The target was a DDE-type integrase/transposase/recombinase with the sequence: VLNGNFKSQHFGHKITTDVSEFRYGHNLINQKVYLSPVMDLYSDQIIAYNISSHPTVKFTLVALNKALSIISSKEIQTIVHSDQGIQYQSHEWVNTIKSYN

The starting binder was a nanobody, numbered sequentially along its chain: QVQLQESGGGTVQPGGSLKLSCSAAPESNFSSYAMGWFRQAPGQEREFVAGISPNGRIIYYADSVKGRFTISRDNAMNAVYLQMNSVKAEDTAVYYCAAEEDDDEDGGGGDYAYWGQGTQVTVSS

Modelled complex:
């Protein structure tokens, strides 16, 4: 029996990604930046992120690529959750998850 | 080229479980394909359900099914599966298995090019 020995088997098992909009500097009403964090749900750690003025699919995949690169060497299955379910069928998404094998 | 065949559909009560299977021909290079499950209810657009990377390490689900459905694959058996638990009436649909396009150099096509014929799942009391 090997279960329960450490929390490392929970790290990277479930990750979430999302996009948040911020107006930084308070006095700059028309400036917007976007954050795409990738968070591990068992540790509540942000594993990777990307910041850009353009909230594109590519912008979010940069953050995901960084996170998957960190996780992929642990030989565990990773469940990715995102509010942007339509992206899961995009060419960029499929190529991204394919590249981490 | 990969040819896909779904099976395991049927009628199930709300709250019940059903396991769908999708098989590829033995000569396919199945283990090199990312695989997905999609569904289409009458009068609705086809929607993504779940996806899995070629070696099975990365999986992802539509919000409507996460926590209830599980995708898995067995590359030795050239198969991908969808375990459906806690099913709801809204899960009634034809379910399709799909494989990503192997050699997409044109950049303009969809990500899933090979499709099965579908298997019907009906959730009713």
């Amino acid at each position: 029996v090997l279960n329960g020995n450490f929390k490392s088997q929970h790290f990277g098992h479930k990750i979430t990604t999302d996009v948040s909009e911020f107006r930084y500097g308070h006095n700059l009403i028309n400036q917007k930046v976007y954050l795409s964090p990738v968070m591990d749900l068992y540790s509540d750690q942000i594993i990777a992120y990307n910041i850009s003025s353009h909230p594109t699919v590519k912008f979010t995949l940069v953050a995901l690529n960084k996170a998957l690169s960190i996780i992929s060497s642990k030989e565990i299955q990773t469940i990715v959750h995102s509010d942007q379910g339509i992206q899961y069928q995009s060419h960029e998404w499929v190529n991204t998850i394919k590249s981490y094998n | 080229q990969v040819q896909l065949q779904e099976s395991g559909g049927g009628t199930v009560q709300p709250g019940g479980s059903l396991k769908l299977s999708c098989s590829a021909a033995p000569e396919s290079n199945f283990s090199s394909y990312a695989m997905g499950w999609f569904r289409q209810a009458p009068g609705q657009e086809r929607e993504f359900v779940a996806g899995i990377s070629p070696n099975g390490r990365i999986i992802y689900y539509a919000d409507s099914v996460k926590g209830r459905f599980t995708i898995s694959r067995d590359n030795a058996m050239n198969a991908v599966y969808l375990q459906m638990n806690s099913v709801k009436a809204e899960d009634t649909a034809v379910y399709y298995c799909a494989a990503e396009e192997d050699d997409d150099e044109d950049g303009g096509g969809g990500d899933y090019a090979y499709w099965g014929q579908g298997t019907q799942v009906t959730v009713s009391s």

All structures and effects described here were computed from a structural model and remain plausible predictions, unverified by measurement.

The first candidate carried Y60V and E101W. Binder Y60, in CDR2, had rested against target Y88, W93 and I97, while binder E101, in CDR3, only grazed target K98. Were these mutations made, binding would be expected to suffer severely. The candidate had no reliable placement on the target, and the starting design remained the parent sequence. Valine probably could not cover the aromatic patch as tyrosine had, although the bulky new tryptophan may have contributed.

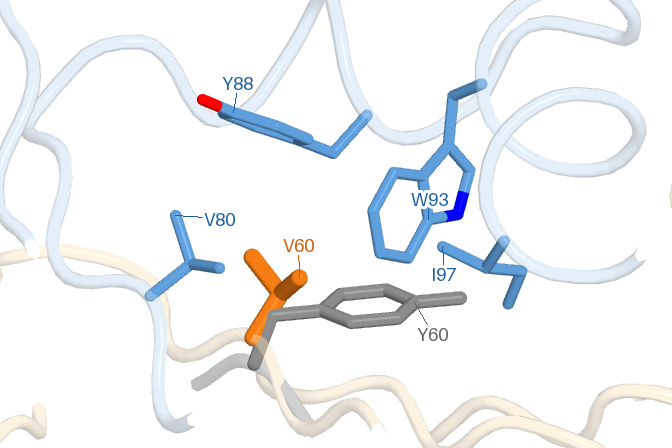
Binder Y60V is shown with the old side chain in gray, the new one in orange, and target V80, Y88, W93 and I97 in blue. Each close-up shows one of several predicted models, with close polar atoms joined by dashes; the text follows the consensus of the predictions, so the two can differ.

The next candidate combined N55S and R57M in CDR2. Binder N55 had hydrogen-bonded to target N101. Binder R57 had hydrogen-bonded to the backbone of target I71, S72 and I76, while its own backbone paired with target T78. The predicted verdict was a greatly impaired binder. No convincing complex emerged, perhaps because the methionine side chain cannot donate hydrogen bonds and serine has less reach than asparagine.

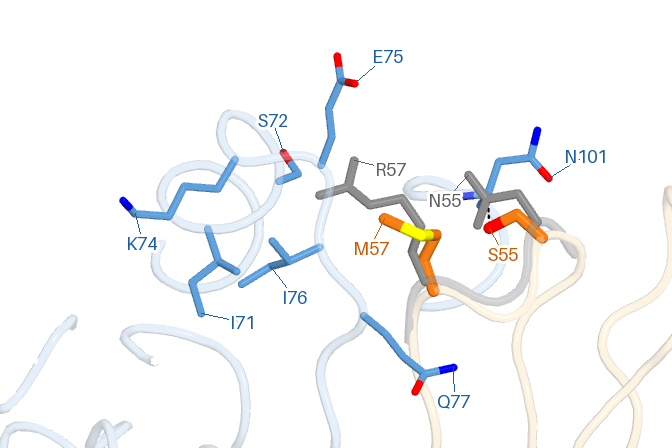
Binder R57M and N55S are shown with target I71, S72, I76 and N101.

R57I was paired with D111L, replacing the same arginine and a CDR3 aspartate that lay just within reach of target H91. The pair appeared highly detrimental to predicted binding. The binder's position became uncertain. Both mutations exchanged a charged group for hydrocarbon, and isoleucine would have offered no polar partner to the target's backbone carbonyls.

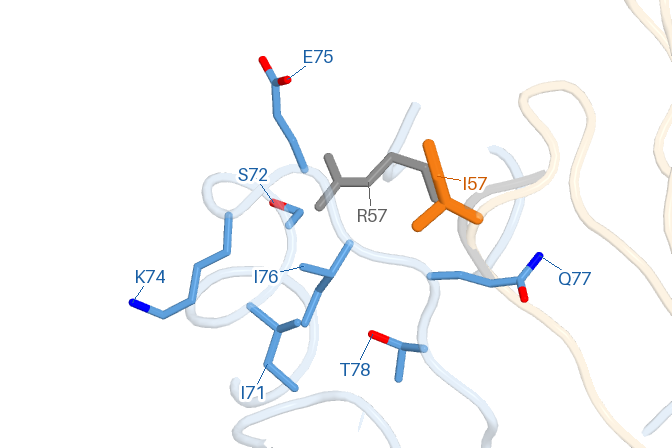
Binder R57I is overlaid on the parent pose beside target I71, S72, I76 and T78.

S53N and Y60R altered binder S53, which had hydrogen-bonded to target N101, and the tyrosine lying against target Y88, W93 and I97. If both were introduced, the model indicated, binding would be badly compromised. No dependable contacts could be assigned. Arginine, like valine before it, may have been a poor substitute for an aromatic ring on this hydrophobic surface, but neither was tested alone.

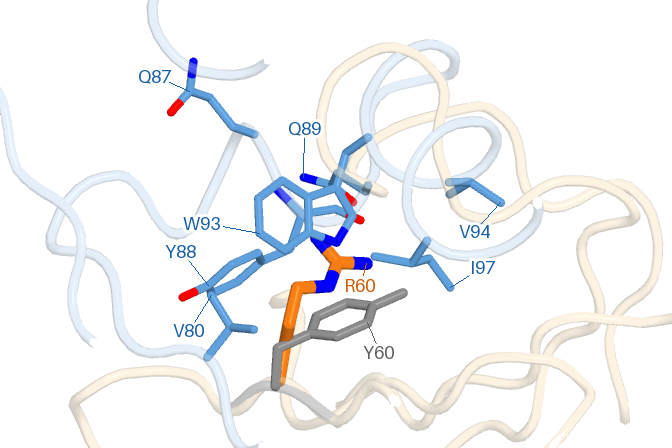
Binder Y60R is overlaid on the parent pose beside target Y88, W93 and I97.

R57M was then combined with D104S. Whereas the arginine had engaged the target backbone, binder D104 in CDR3 had no persistent partner on the target. This candidate was assessed computationally as a much poorer binder. Its binding mode was unresolved, and since the aspartate had made no lasting contact, removal of the arginine was the likelier cause.

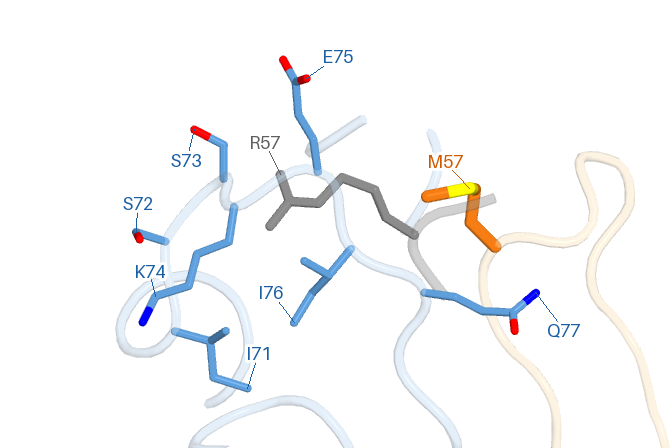
Binder R57M is shown with the target segment from I71 to Q77.

R57K and I58A exchanged the backbone-binding arginine for another basic residue and shortened its neighbor, binder I58, which had leaned on target I97. Together they appeared very harmful to modelled binding. The binder could not be placed with confidence. Lysine retains the charge but lacks arginine's flat array of hydrogen-bond donors, while alanine gives up hydrophobic surface, so either could have been responsible.

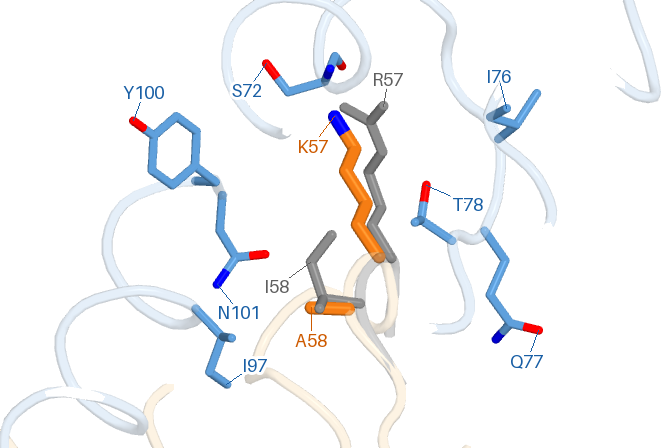
Binder R57K and I58A are overlaid on the parent pose beside target S72, I76, T78 and I97.

Another candidate carried P54V and R57S. Binder P54 had sat against target K98 and N101, and the arginine had reached the backbone around target S72 and I76. With these mutations, predicted binding would fall sharply. No well-defined complex was obtained. Serine was probably too short to stand in for arginine, and removing the proline may also have loosened CDR2.

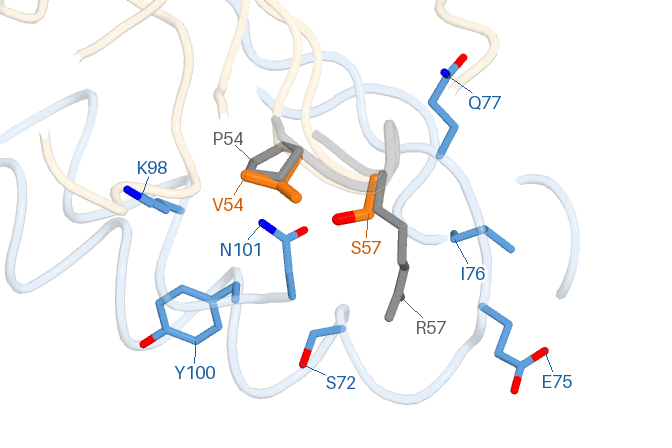
Binder R57S and P54V are overlaid on the parent pose beside target S72, I76, K98 and N101.

N55T and R57T put threonine at the binder positions that had hydrogen-bonded to target N101 and to the backbone of target I71, S72 and I76, respectively. The model's verdict was a severely weakened binder. Its orientation on the target was undetermined. Threonine can form hydrogen bonds, but its short, branched side chain presumably could not reproduce the original geometry.

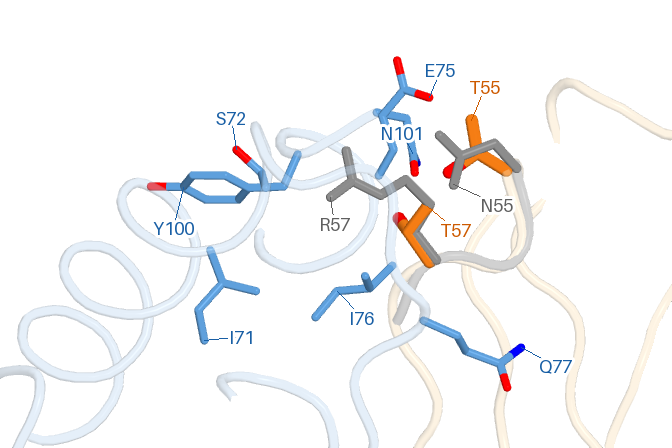
Binder R57T and N55T are overlaid on the parent pose beside target I71, S72, I76 and N101.

A34V and I58L were made next, still on the starting design. Binder A34, in CDR1, had only brushed target V94, and binder I58 had contacted target I97. The mutations appeared beneficial to predicted binding, and this candidate became the parent sequence. Binder V34 now met target V94 and K98, while binder L58 nestled among target L68, T78, V80, I97 and Y100. Nearby, binder R57 traded its packing against target S72 for contacts with target Y100 and N101, including a hydrogen bond to the latter's backbone. Binder P54 lost contact with target N101, and binder Y112 with target Q89. Leucine branches farther from the backbone than isoleucine and may have fitted this largely hydrophobic pocket better, while valine added nonpolar surface against the target helix. Their contributions could not be separated.

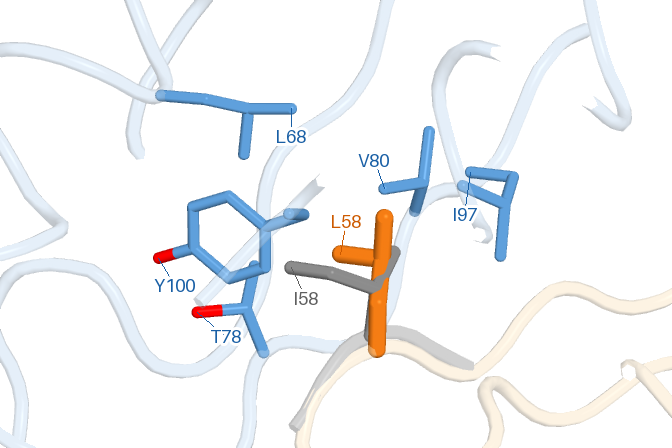
Binder I58L is shown with target L68, T78, V80, I97 and Y100.

L58G and I59T changed that leucine and the adjacent binder I59, which had lain against target Q77 and I79 and formed backbone-to-backbone hydrogen bonds with target T78 and V80. Were both made, binding would be expected to deteriorate greatly. No trustworthy arrangement of the complex was found. Glycine would have vacated the pocket and added flexibility where CDR2 paired with the target strand, and threonine would have given target I79 a less hydrophobic partner.

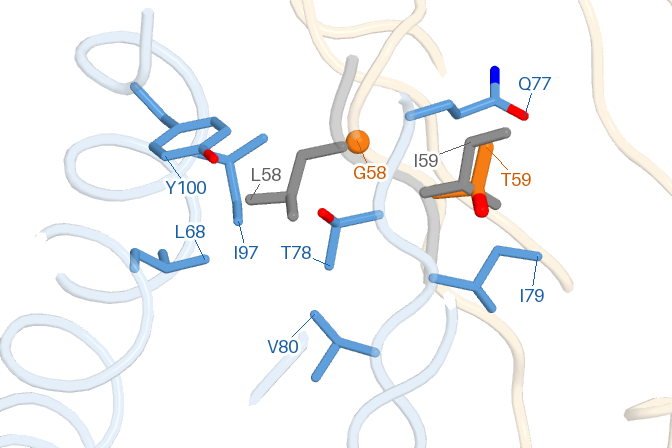
Binder L58G and I59T are overlaid on the parent pose beside target L68, Q77, T78, I79, V80 and I97.

In the candidate carrying S53D and E100D, both new residues were aspartate. Binder S53 had by then only marginal contact with target I97, whereas binder E100, in CDR3, touched target V94 and formed a salt bridge with target K98. The candidate was classed as a far weaker binder in the prediction. It lacked a reliable pose. Shortening the glutamate may have strained the salt bridge, and a new charge near hydrophobic target I97 may also have been costly.

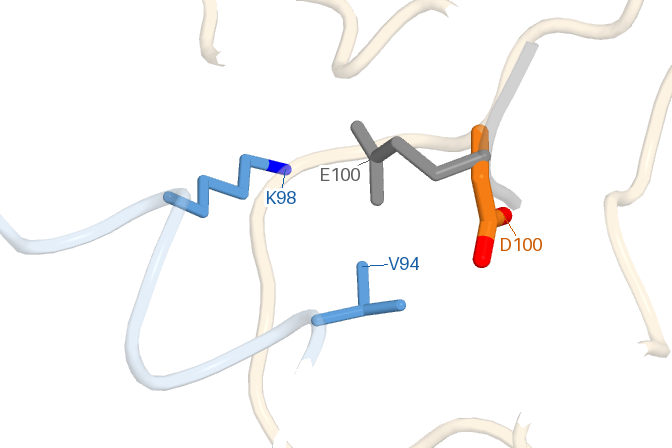
Binder E100D is overlaid on the parent pose beside target V94 and K98.

E101R and D111G replaced acidic residues in CDR3. In the parent sequence, binder E101 had no stable target contact, and binder D111 lay against and hydrogen-bonded to target H91. The pair appeared favorable for computed binding and was carried forward. Binder G111 formed a backbone-to-backbone hydrogen bond with target Q89, and binder R101 lightly touched target H91. Binder Y112 regained its contact with target Q89, although binder D102 lost a salt bridge to target K98. Removing the aspartate side chain may have let the loop settle closer to the target, but the reduced negative charge of CDR3 could also have mattered.

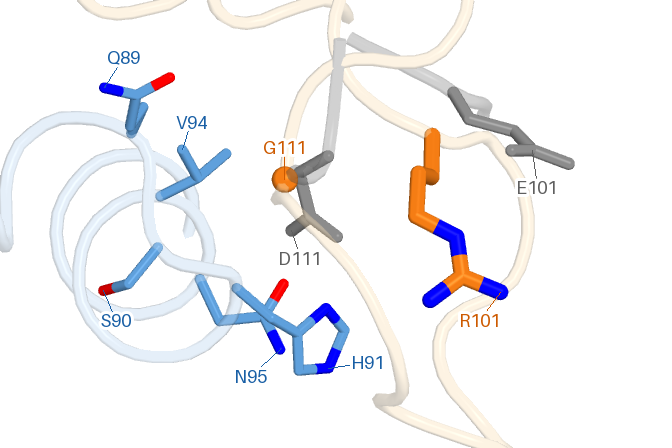
Binder D111G and E101R are shown with target Q89, S90, H91, V94 and N95.

D104L and G111P were applied to this new parent sequence. Binder D104 still had no regular partner on the target, while binder G111 held the backbone hydrogen bond to target Q89. If these mutations were made, the model suggested, binding would improve, and the candidate became the parent sequence. Binder P111 gave up that hydrogen bond but fitted against target Q89, S90, H91 and V94, and binder F48 gained contact with target Q89. Elsewhere, hydrogen bonds were lost from binder R57 to the backbone of target S72 and I76, and from binder D63 to target H81. The proline ring plausibly added packing and stiffened the loop. Binder L104 did not engage the target consistently, so the contacts did not explain any part it played.

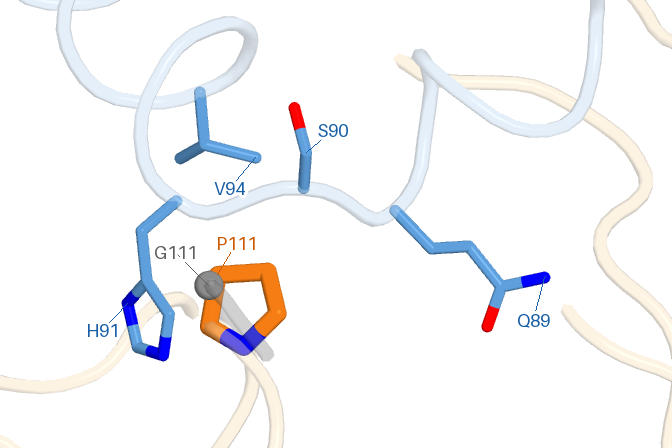
Binder G111P is shown with target Q89, S90, H91 and V94.

R57M was next paired with D103T. At this stage binder R57 lay against target E75 and Y100 and kept its backbone pairing with target T78, while binder D103 only skimmed target K98. The computed verdict was a strongly impaired binder. Binder M57 preserved the backbone pairing and touched target E75, I76 and Q77, but no longer target Y100; binder T103 made no lasting contact. Arginine may have been valuable for its flat, charged end near the target's acidic E75 and aromatic Y100, since the parent sequence already lacked the earlier side-chain hydrogen bonds. Losing an acid near target K98 could have added to the effect.

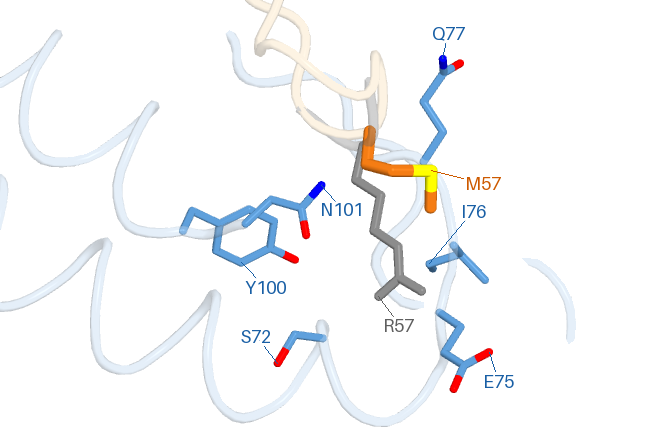
Binder R57M is shown with target E75, I76, Q77 and Y100.

P54Q and E100I both changed binder residues that contacted target K98, the proline through packing and the glutamate through a salt bridge as well. The glutamate also touched target V94. The mutations appeared highly damaging to predicted binding. No credible interface was modelled. Isoleucine cannot pair with the lysine's charge, and glutamine, like the valine tried earlier, lacks proline's restraint on the CDR2 backbone.

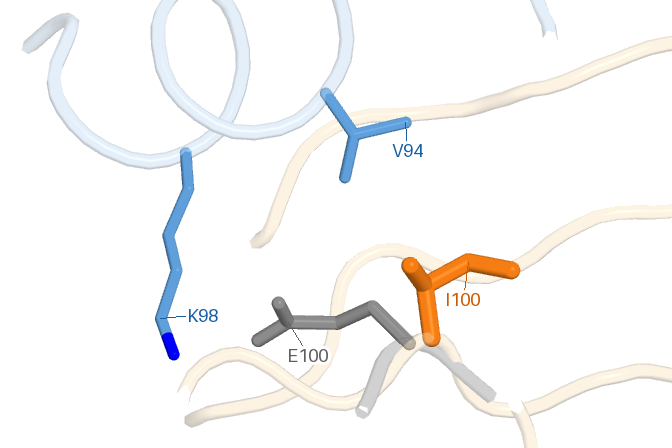
Binder E100I is overlaid on the parent pose beside target V94 and K98.

S32Y and G109T enlarged binder S32 in CDR1, which had been in glancing contact with target K98, and binder G109 in CDR3, whose backbone had hydrogen-bonded to target H91. With both in place, binding would be expected to weaken drastically. The binding geometry was left uncertain. Threonine may have disfavored a loop shape available to glycine, or tyrosine may have crowded the interface, but there were no reliable contacts to distinguish these explanations.

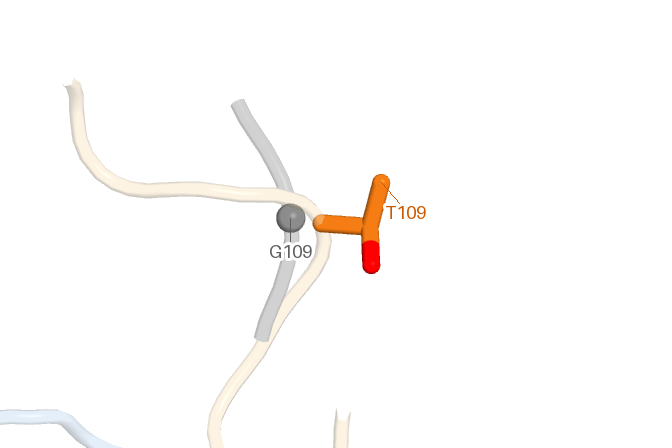
Binder G109T is shown with no target residue close enough to be drawn.

L58A and Y112K replaced the binder leucine seated among target L68, T78, I97 and Y100 and the CDR3 tyrosine resting on target V94. The prediction classed this candidate as a much worse binder, and the parent sequence was kept. No bound position could be established. As with the earlier alanine and glycine at binder position 58, a small residue probably left the pocket unfilled, though lysine would also have been a poor partner for target V94.

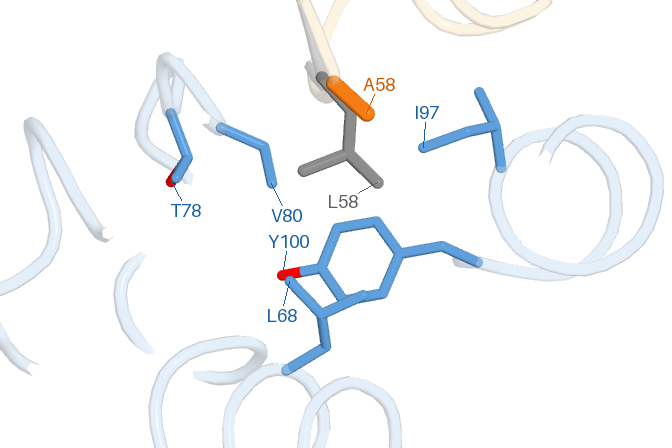
Binder L58A is overlaid on the parent pose beside target L68, T78, V80, I97 and Y100.

The best design overall carried A34V, I58L, E101R, D104L and D111P, the proline having been reached by way of glycine. Its interface was modelled with confidence, and it was predicted to be a far better binder than the starting nanobody.

Its sequence was: QVQLQESGGGTVQPGGSLKLSCSAAPESNFSSYVMGWFRQAPGQEREFVAGISPNGRLIYYADSVKGRFTISRDNAMNAVYLQMNSVKAEDTAVYYCAAERDDLEDGGGGPYAYWGQGTQVTVSS

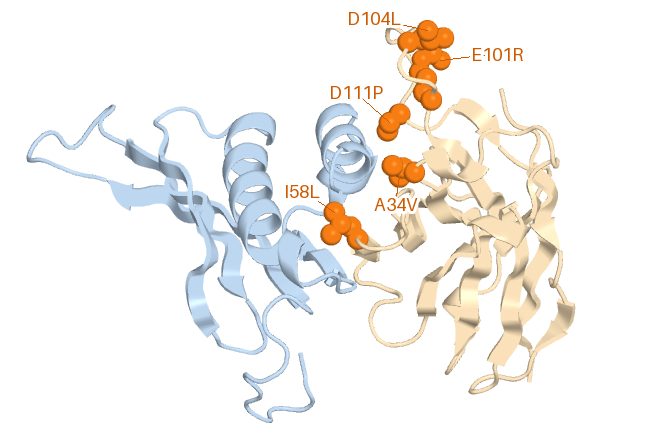
The whole final complex is shown with the target in pale blue, the binder in pale orange, and the side chains that differ from the start as orange spheres.

Taken together, the predictions favored a binder whose CDR2 paired its backbone with target T78 and V80 and supplied closely fitting side chains along that stretch. These were arginine at binder position 57, beside target E75 and Y100; leucine at 58, in the pocket lined by target L68, T78, I97 and Y100; isoleucine at 59, over target Q77 and I79; and tyrosine at 60, against target Y88, W93 and I97. Binder framework residues F38, F48, Y61 and K66 extended the interface over target Q89, Y88, I79 and H81, but were never varied.

Along the target helix bearing H91, V94 and K98, the favored design had compact nonpolar residues at binder V34, P54 and P111, an aromatic ring at binder Y112, a glycine at binder 109 whose backbone met target H91, and a glutamate at binder 100 long enough to pair with target K98. The acids at binder positions 101, 104 and 111 were dispensable. The predictions disfavored candidates that replaced binder R57, even with lysine, shrank position 58, removed the ring of binder Y60 or P54, or shortened or neutralized binder E100. Because mutations always came in pairs, these preferences were inferences, best supported where different candidates agreed.